Side-chain edits in a minibinder against a bacterial DUF5615 protein

The target was a bacterial protein containing a DUF5615 domain, and the sequence used may represent only one domain of it. Its binding site lay around a strand running from R132 to H137 and the loop that follows, from T138 to D143. On the flanks were R76, L79 and D81, and a helical surface formed by L106, R109, R112 and V113.

Target sequence: MGTLSTELAPHAERLSSQPRIYADANVPAGIVAHMRNGLRWDVLFVLEEDGLRRAADVKHYRLAQQLRRTLVTMDRDYLDDRRFPPDEGSGVLVINAPNEDQLILLLHRIDRVLFRAVAPVAEPAGLPLAGRKLQVHTDWERDET

The starting design, a 63-residue minibinder, had this sequence: HLVLRTLRIRVIVKNRAEAERLFKRYRKEYRHLLNPVFILEFTRDPKGRRVPTFIAIYDEPAQ

Predicted starting complex, target first:
């Protein structure tokens, strides 16, 4: 896609040393607020963008790549390589936790081990998870599907 | 004040069930370590087959 809407232009032009996130609609709003305020992540949240609320998953996958943002979602469908080719993606984090408090703890761990473990640069050169797909949680024993 | 080091363990597995067995073993064996993160990452081998990798990440006190 060579064209971004005017509503999305601020999200494309921001340069930052902080993690750049594309948060799927299924991520709770309180969690997005914590990403921004507690973790200082740069978050585009789908539910805040009128043009994105009803968009198909494939559009979200492509926009995250175009905007150079890691896609954070609770939806395992993004792990399907046929629908969402890894070499065309900006990175997928599928997160899962039993409640919001545990999800906040998981996000702090993600920040430390996946984002801060990469040496900071004067300007962003790439996406730390580009082409990768990770399913991350603190409790693997759950019977979630 | 406590100085921590990151311990990272990676194991290629055949499937999710194998990752779950490693998760249970590592929870028990390494419960003395701090702040666990368990990851199932999906990569591809040279023949293009999908390869799941179990990753356990812990903090341990630096000596």
């Amino acid at each position: 896609m060579g064209t971004l809407s005017t509503e999305l232009a601020p999200h494309a032009e921001r340069l930052s040393s902080q993690p750049r996130i594309y948060a799927d609609a299924n991520v709770p709003a309180g969690i997005v607020a914590h990403m921004r305020n507690g973790l200082r992540w740069d978050v585009l949240f789908v539910l805040e963008e009128d043009g994105l609320r009803r968009a198909a998953d494939v559009k979200h996958y492509r926009l995250a790549q175009q905007l150079r943002r890691t896609l954070v979602t609770m939806d395992r469908d993004y792990l399907d390589d046929r629908r969402f080719p890894p070499d065309e993606g900006s990175g997928v984090l599928v997160i899962n936790a039993p409640n919001e408090d545990q999800l906040i703890l998981l996000l702090h761990r993600i920040d430390r081990v996946l984002f801060r473990a990469v040496a900071p640069v004067a300007e962003p050169a790439g996406l730390p998870l580009a082409g990768r797909k990770l399913q991350v949680h603190t409790d693997w024993e759950r019977d979630e599907t | 004040h406590l100085v921590l080091r990151t311990l990272r363990i990676r194991v290629i597995v055949k499937n999710r069930a194998e990752a779950e067995r490693l998760f249970k073993r590592y929870r028990k064996e390494y419960r003395h370590l701090l702040n666990p993160v368990f990851i199932l990452e999906f990569t591809r081998d040279p023949k293009g087959r999908r390869v799941p990798t179990f990753i356990a990440i812990y903090d341990e006190p630096a000596q």

None of the binders was made or assayed, so all structures and effects on binding described here are computational predictions.

In the starting model, the binder's second strand paired with the target strand through backbone hydrogen bonds from F38, L40 and F42 to target H137, Q135 and K133, respectively. Between these residues, binder I39 rested against target L134 and V136, and binder E41 formed a salt bridge with target R132. The binder's helix met target W140 and E141, while its third strand reached target R112 and V113. Each mutant was built from, and compared with, the best design up to that point, called the parent sequence.

Mutant 1 combined R27N, P36R and E41L, and its predicted affinity was far lower than that of the parent sequence. No reliable complex could be modelled. In the parent, helix residue R27 had formed a salt bridge with target E141, and E41 had paired with target R132 while lying against L134. Loop residue P36 had made no lasting contact. The loss of charge pairing was a plausible cause, although the edits could not be separated.

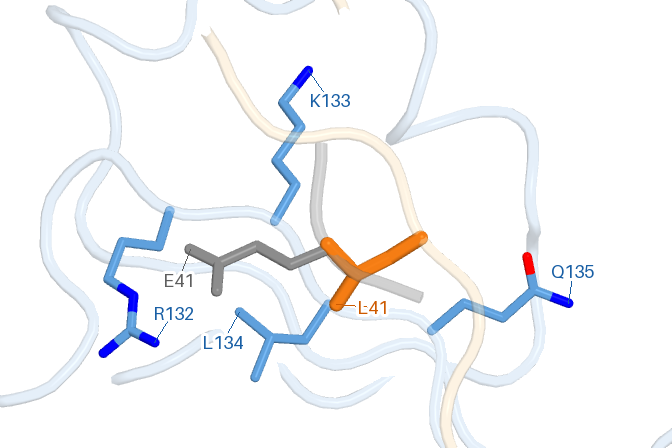
E41L laid onto the earlier pose near target R132, K133, L134 and Q135, with the old side chain in gray, the new one in orange and target residues in blue. In every panel, a dashed line is a polar contact in that particular model; a bond that most other predictions lack is treated as absent in the text.

Mutant 2 carried E20Q, N35S and E41L, and predicted binding was greatly reduced, again without a well-defined complex. Binder E20 had leaned on target W140 from the helix, and N35 had only grazed target R109 from a loop. The edit shared with mutant 1 was E41L, which cast suspicion on it without isolating it. Leucine might still cover target L134, but it offers nothing to the positive charge of R132.

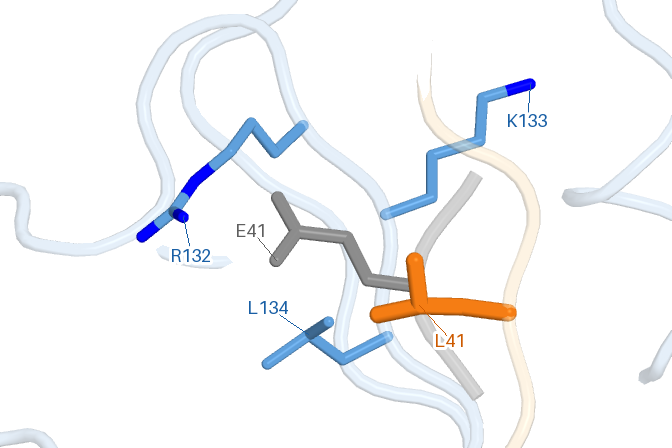
E41L beside target R132, K133 and L134.

Mutant 3 had the single edit F38T, which was predicted to be neutral. Threonine gave up the contact between the phenylalanine ring and target W140 but kept the backbone hydrogen bond to H137. Strand pairing uses main-chain atoms, and threonine sits comfortably in strands, which probably explains why the ring could be spared. The edit was not retained.

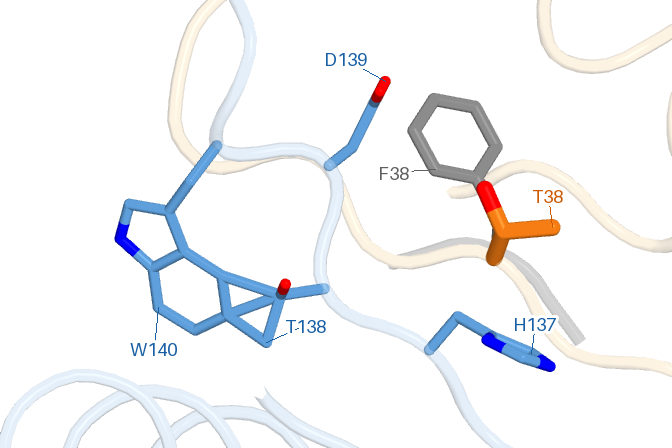
F38T with target H137, T138, D139 and W140.

Mutant 4 brought together R8W, A19L and F38E, and the predicted effect was strongly negative. The binder no longer had a dependable position on the target. R8, in the first strand, had only brushed target V113 and A117, and A19 in the helix had made no regular contact. Glutamate at 38 would put a charge near target W140 and the acidic D139, but the bulkier residues at 8 and 19 might equally have disturbed the binder's fold.

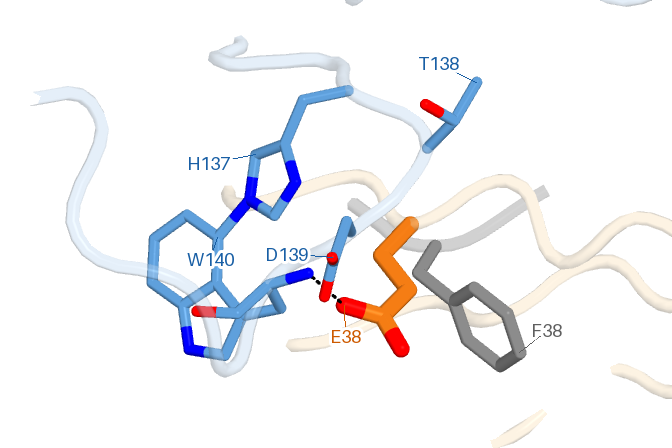
F38E with target H137, T138, D139 and W140.

Mutant 5 introduced I39S and scored far below the parent sequence in predicted binding, yielding no credible complex. From the middle of the pairing strand, the isoleucine had covered the hydrophobic side chains of target L134 and V136. Serine is small and polar, and would presumably leave that patch poorly filled.

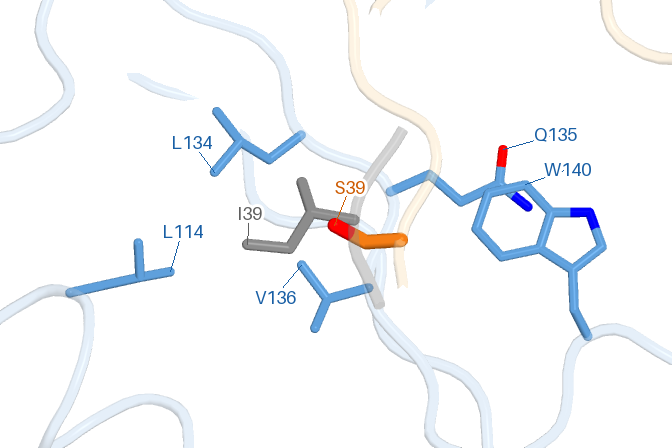
I39S laid onto the earlier pose near target L114, L134 and V136.

Mutant 6 tested I39D, and predicted affinity was lower. Here too the binding arrangement was uncertain. Aspartate would bring a carboxylate against target L134 and V136, which cannot compensate it for the loss of surrounding water. Without a reliable structure, there was no explanation for the drop being smaller than with serine.

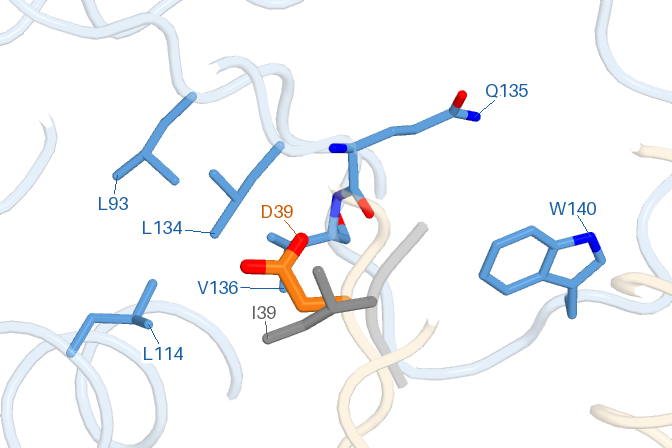
I39D laid onto the earlier pose near target L93, L114, L134 and V136.

Mutant 7 carried I39T, an edit predicted to be highly deleterious. No convincing complex emerged. Threonine shares the branched shape and strand preference of isoleucine, but is shorter and bears a hydroxyl group. Together, the three substitutions suggested that the patch at target L134 and V136 called for hydrophobic bulk, and that branching alone was insufficient.

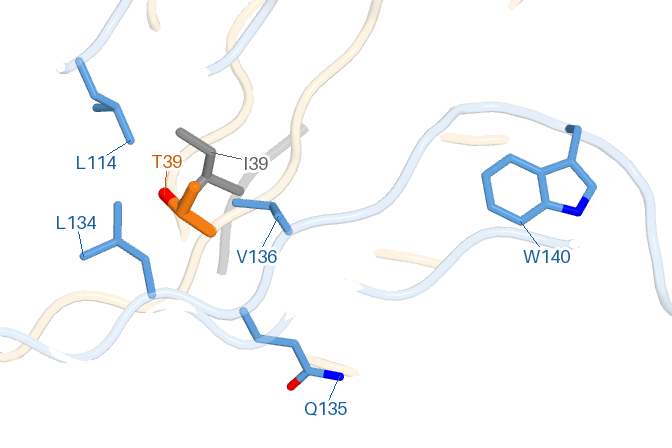
I39T near target L114, L134 and V136.

Mutant 8 contained F38W, and predicted binding was essentially unchanged. The backbone hydrogen bond to target H137 persisted, the larger ring lay against T138 instead of W140, and binder P36 came into contact with target R109. As with threonine, an uncharged replacement that preserved strand pairing appeared to be tolerated. The starting design remained the parent sequence.

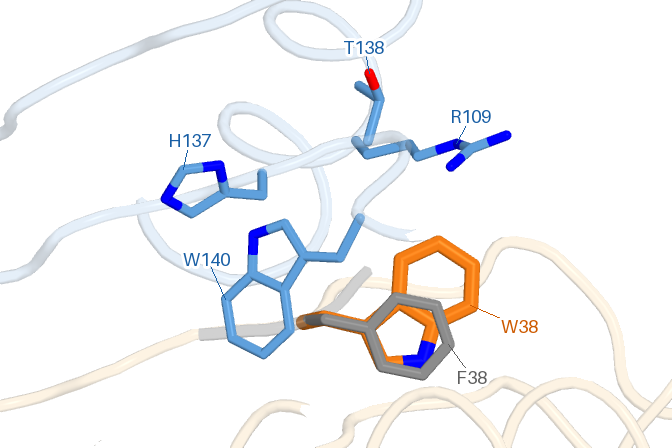
F38W with target R109, H137, T138 and W140.

Mutant 9 combined F23S, V37A and E41W, and its predicted affinity was much lower. The complex could not be modelled with confidence. Helix residue F23 had rested on target W140 and strand residue V37 on target R109, so shortening both removed nonpolar surface. Tryptophan at 41 also ruled out the salt bridge to target R132. Any of these losses could have contributed.

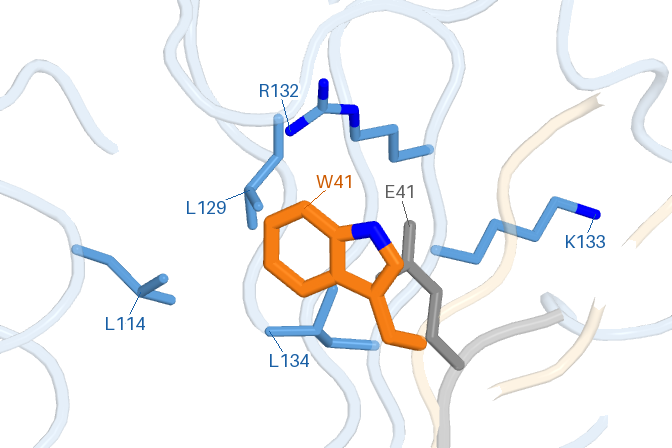
E41W near target R132, K133 and L134.

Mutant 10 had the single edit V11T, and the predicted effect was positive. Neither valine nor threonine at this loop position made sustained contact with the target, although binder A19 now touched target W140. A small adjustment within the binder may have been responsible, but the contacts gave no direct explanation. This mutant became the parent sequence.

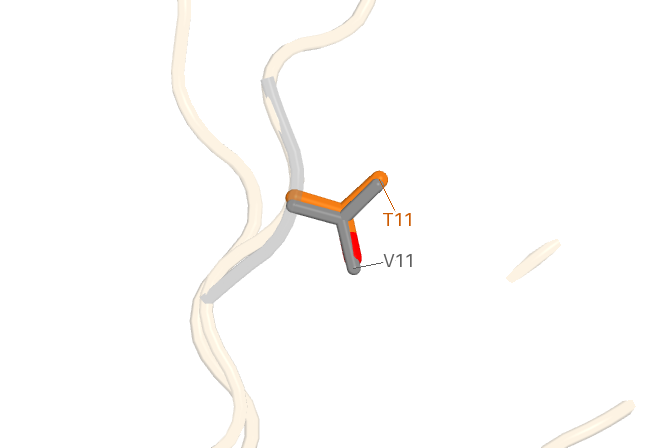
V11T, with no target residue close enough to be drawn.

Mutant 11 carried L40A, F42V and R44L, and predicted binding was sharply reduced, with no trustworthy complex. All three edits lay in the pairing strand. L40 and F42 had made backbone hydrogen bonds to target Q135 and K133, F42 had also covered L79, and R44 had formed a salt bridge with D81. Side-chain changes need not break backbone bonds, but losing bulk and a charge partner together may have left the strand too little support.

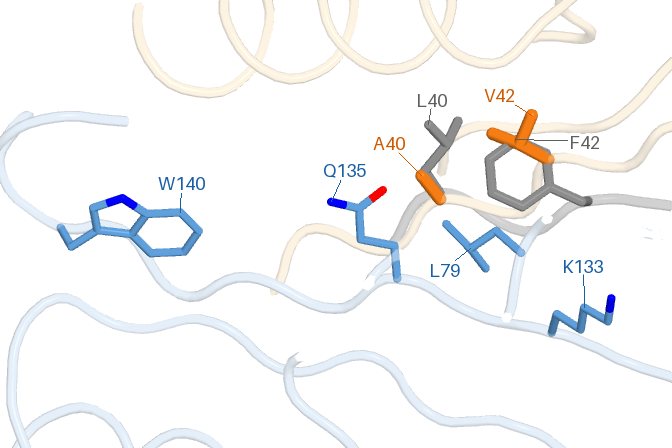
L40A and F42V near target L79, K133, Q135 and W140.

Mutant 12 introduced R27H, E41R and R50Y, and scored below the parent sequence in predicted affinity. The binder shifted on the target. H27 lay against target W140 and hydrogen-bonded to its backbone, but lost the arginine's salt bridges to D139 and E141. R41 still touched target L134, yet placed a positive charge beside R132. In the third strand, Y50 lost the arginine's links to target L79 and D81. New contacts elsewhere, including binder V37 on target L106, apparently did not offset the poorer charge matching.

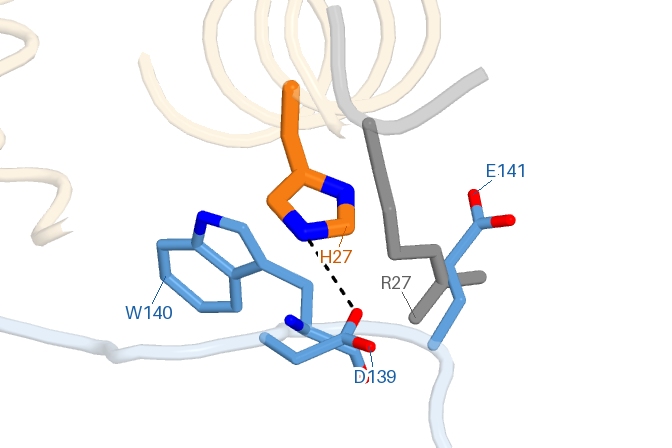
R27H near target D139, W140 and E141, with the old binder laid onto the new pose.

Mutant 13 brought together T6I, K28R and F38Y, and predicted binding was improved. In the first strand, I6 reached target R112 and V113, where threonine had made no stable contact. Y38 kept the backbone hydrogen bond to target H137 and added packing against T138 and W140. Helix position 28 stayed clear of the target with either side chain. Better coverage on both sides of the pairing strand was a reasonable explanation, though no single edit could be credited. All three were carried forward.

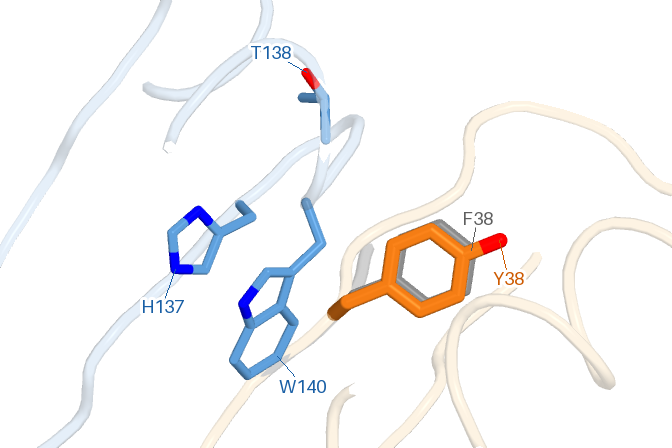
F38Y with target H137, T138 and W140.

Mutant 14 combined F23P, R27Q and R50K, and the predicted effect was negative. F23 had spanned target D139, W140 and E141, whereas proline touched only W140 and is also prone to distort a helix. Q27 could not maintain the salt bridges to target D139 and E141. K50 traded a hydrogen bond to the backbone of target L79 for a salt bridge with D81. Binder F42 also lost its hold on target L79 and K133, suggesting that the disturbance extended beyond the helix.

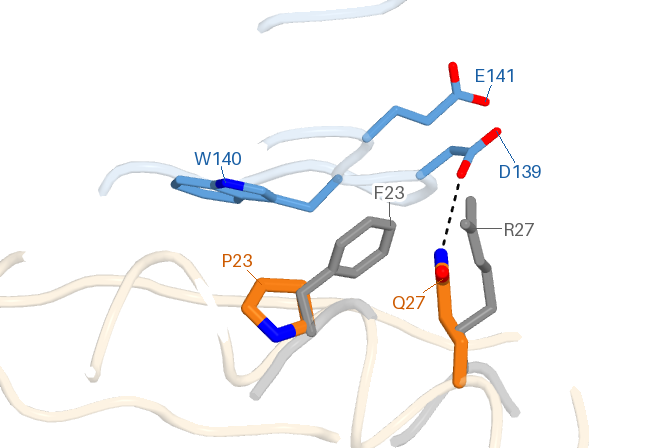
F23P and R27Q with target D139, W140 and E141.

Mutant 15 tested E41D, which was predicted to be deleterious. Aspartate kept both the salt bridge to target R132 and the contact with L134, so the local contacts did not account for the result. Elsewhere, binder Y38 lost contact with target W140, and binder R50 approached the similarly charged target K133. The shorter side chain may have maintained its salt bridge at some cost to the overall fit.

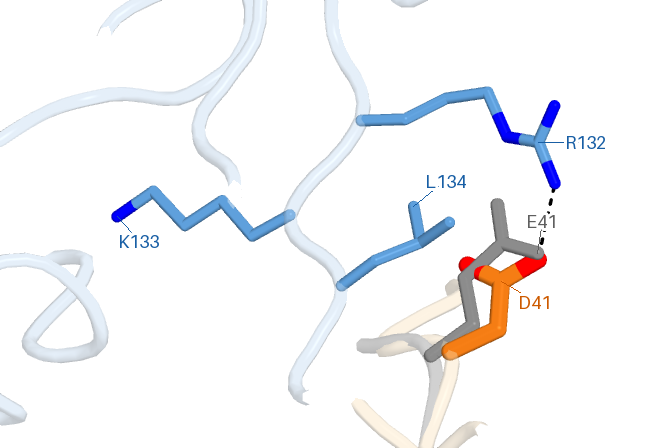
E41D beside target R132, K133 and L134.

Mutant 16 carried E20Q, and its predicted affinity was higher. The glutamate had simply rested against target W140, whereas glutamine hydrogen-bonded to that residue's backbone. An amide can donate a hydrogen bond, and the edit also removed a negative charge near an acidic target loop. Binder A19 regained contact with W140, while Y38 lost it. This result suggested that E20Q had not been the problem in mutant 2, and the edit joined the parent sequence.

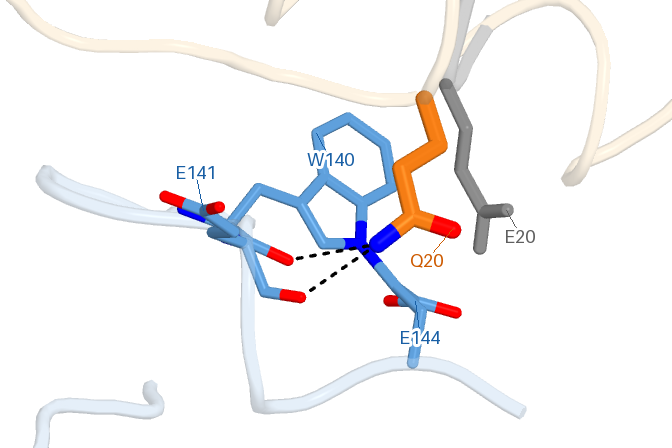
E20Q with target W140, E141 and E144.

Mutant 17 introduced N35Q, P36E and Y38L, and scored far below the parent sequence in predicted binding. No consistent placement was found. In the loop leading into the pairing strand, N35 had lain against target R109 and P36 had hydrogen-bonded to it through the backbone. Y38 had paired with target H137 and touched T138. Since a nonaromatic residue at 38 had been tolerated earlier, loosening the loop by removing its proline was a possible cause, but it was not isolated.

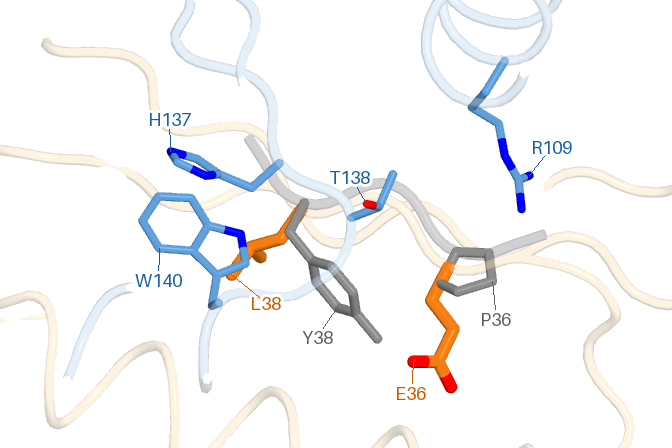
Y38L and P36E near target R109, H137, T138 and W140.

Mutant 18 contained K24E, F54L and D59E, and predicted binding was greatly reduced. In the third strand, E59 preserved the salt bridge to target R112, but L54 lost the phenylalanine's contact with W140. Helix position 24, which had just skimmed target E141, became acidic and lost touch with the target. Binder A19 and Q20 also parted from W140, and I6 from R112. Weaker enclosure of W140, perhaps with repulsion from the acidic loop, could explain the decline.

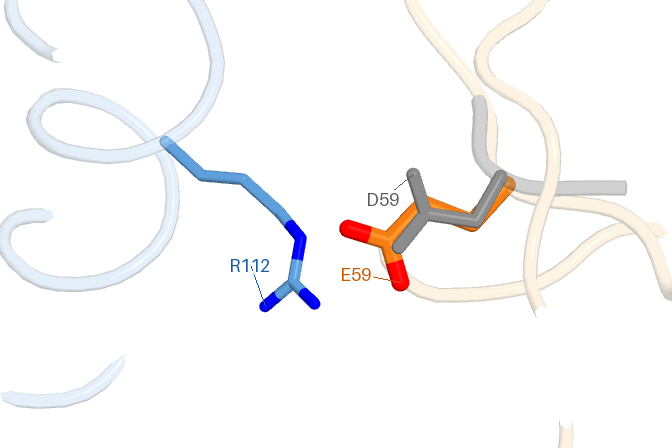
D59E beside target R112.

Mutant 19 combined I12L, F42V and R50Y, and the predicted effect was positive. None of the new side chains contacted the target steadily, and loop position 12 had not done so before. The links from binder F42 to target L79 and K133 disappeared, as did those from R50 to L79 and D81. The binder shifted, however, so that R16 formed a salt bridge with target D81 and Q20 hydrogen-bonded to R76 and Q135. The gain probably came from this repositioning. F42V and R50Y had each appeared in a less favorable mutant, which showed how little a grouped result says about its individual edits. All three were retained.

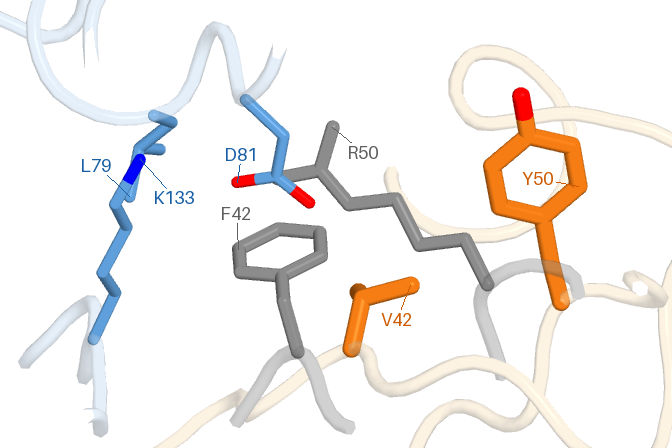
F42V and R50Y near target L79, D81 and K133.

Mutant 19 was the best design overall, with a confidently modelled interface and a predicted affinity far higher than that of the starting design. It carried T6I, V11T, I12L, E20Q, K28R, F38Y, F42V and R50Y.

Final sequence: HLVLRILRIRTLVKNRAEAQRLFKRYRREYRHLLNPVYILEVTRDPKGRYVPTFIAIYDEPAQ

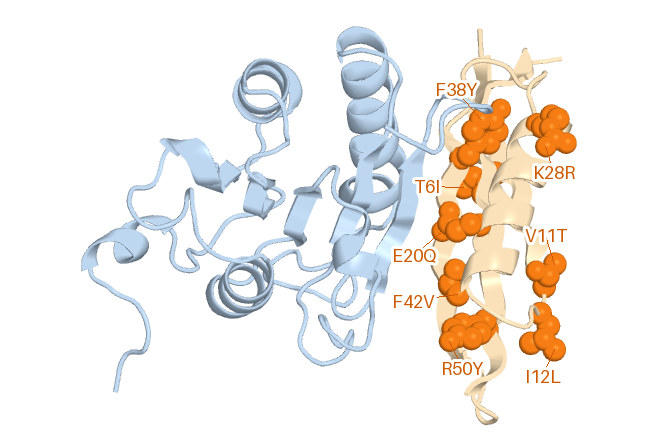
The whole final complex, with the target in pale blue, the binder in pale orange and side chains that differ from the start as orange spheres.

Taken together, the predictions favored a binder strand paired with target Q135 and H137 through the backbone at positions 40 and 38. Position 39 called for a bulky hydrophobic side chain over target L134 and V136, with isoleucine preferred to each polar replacement tried. Position 41 was best served by glutamate facing target R132, and even aspartate fell short. Position 38 was more permissive, with tyrosine in the final design lying against target H137, T138 and W140.

Around this strand, the models favored a helix that covered the target's W140 loop and complemented its acidic residues. In the final complex, binder F23 lay on target Q135 and H137, R27, R28 and R31 lay against W140, and R27 paired with D143. A neutral amide at 20 and arginine at 16 suited the polar flank at target R76 and D81. On the other flank, binder L4 and I57 covered target V113, V37 rested on R109, and acidic D59 paired with R109 and R112, although these positions were not tested singly. The predictions argued most clearly against small or polar residues at 39 and against replacing E41. Less certainly, because the edits came in groups, they argued against removing the charge at 27, the proline at 36, or the aromatic side chains at 23 and 54.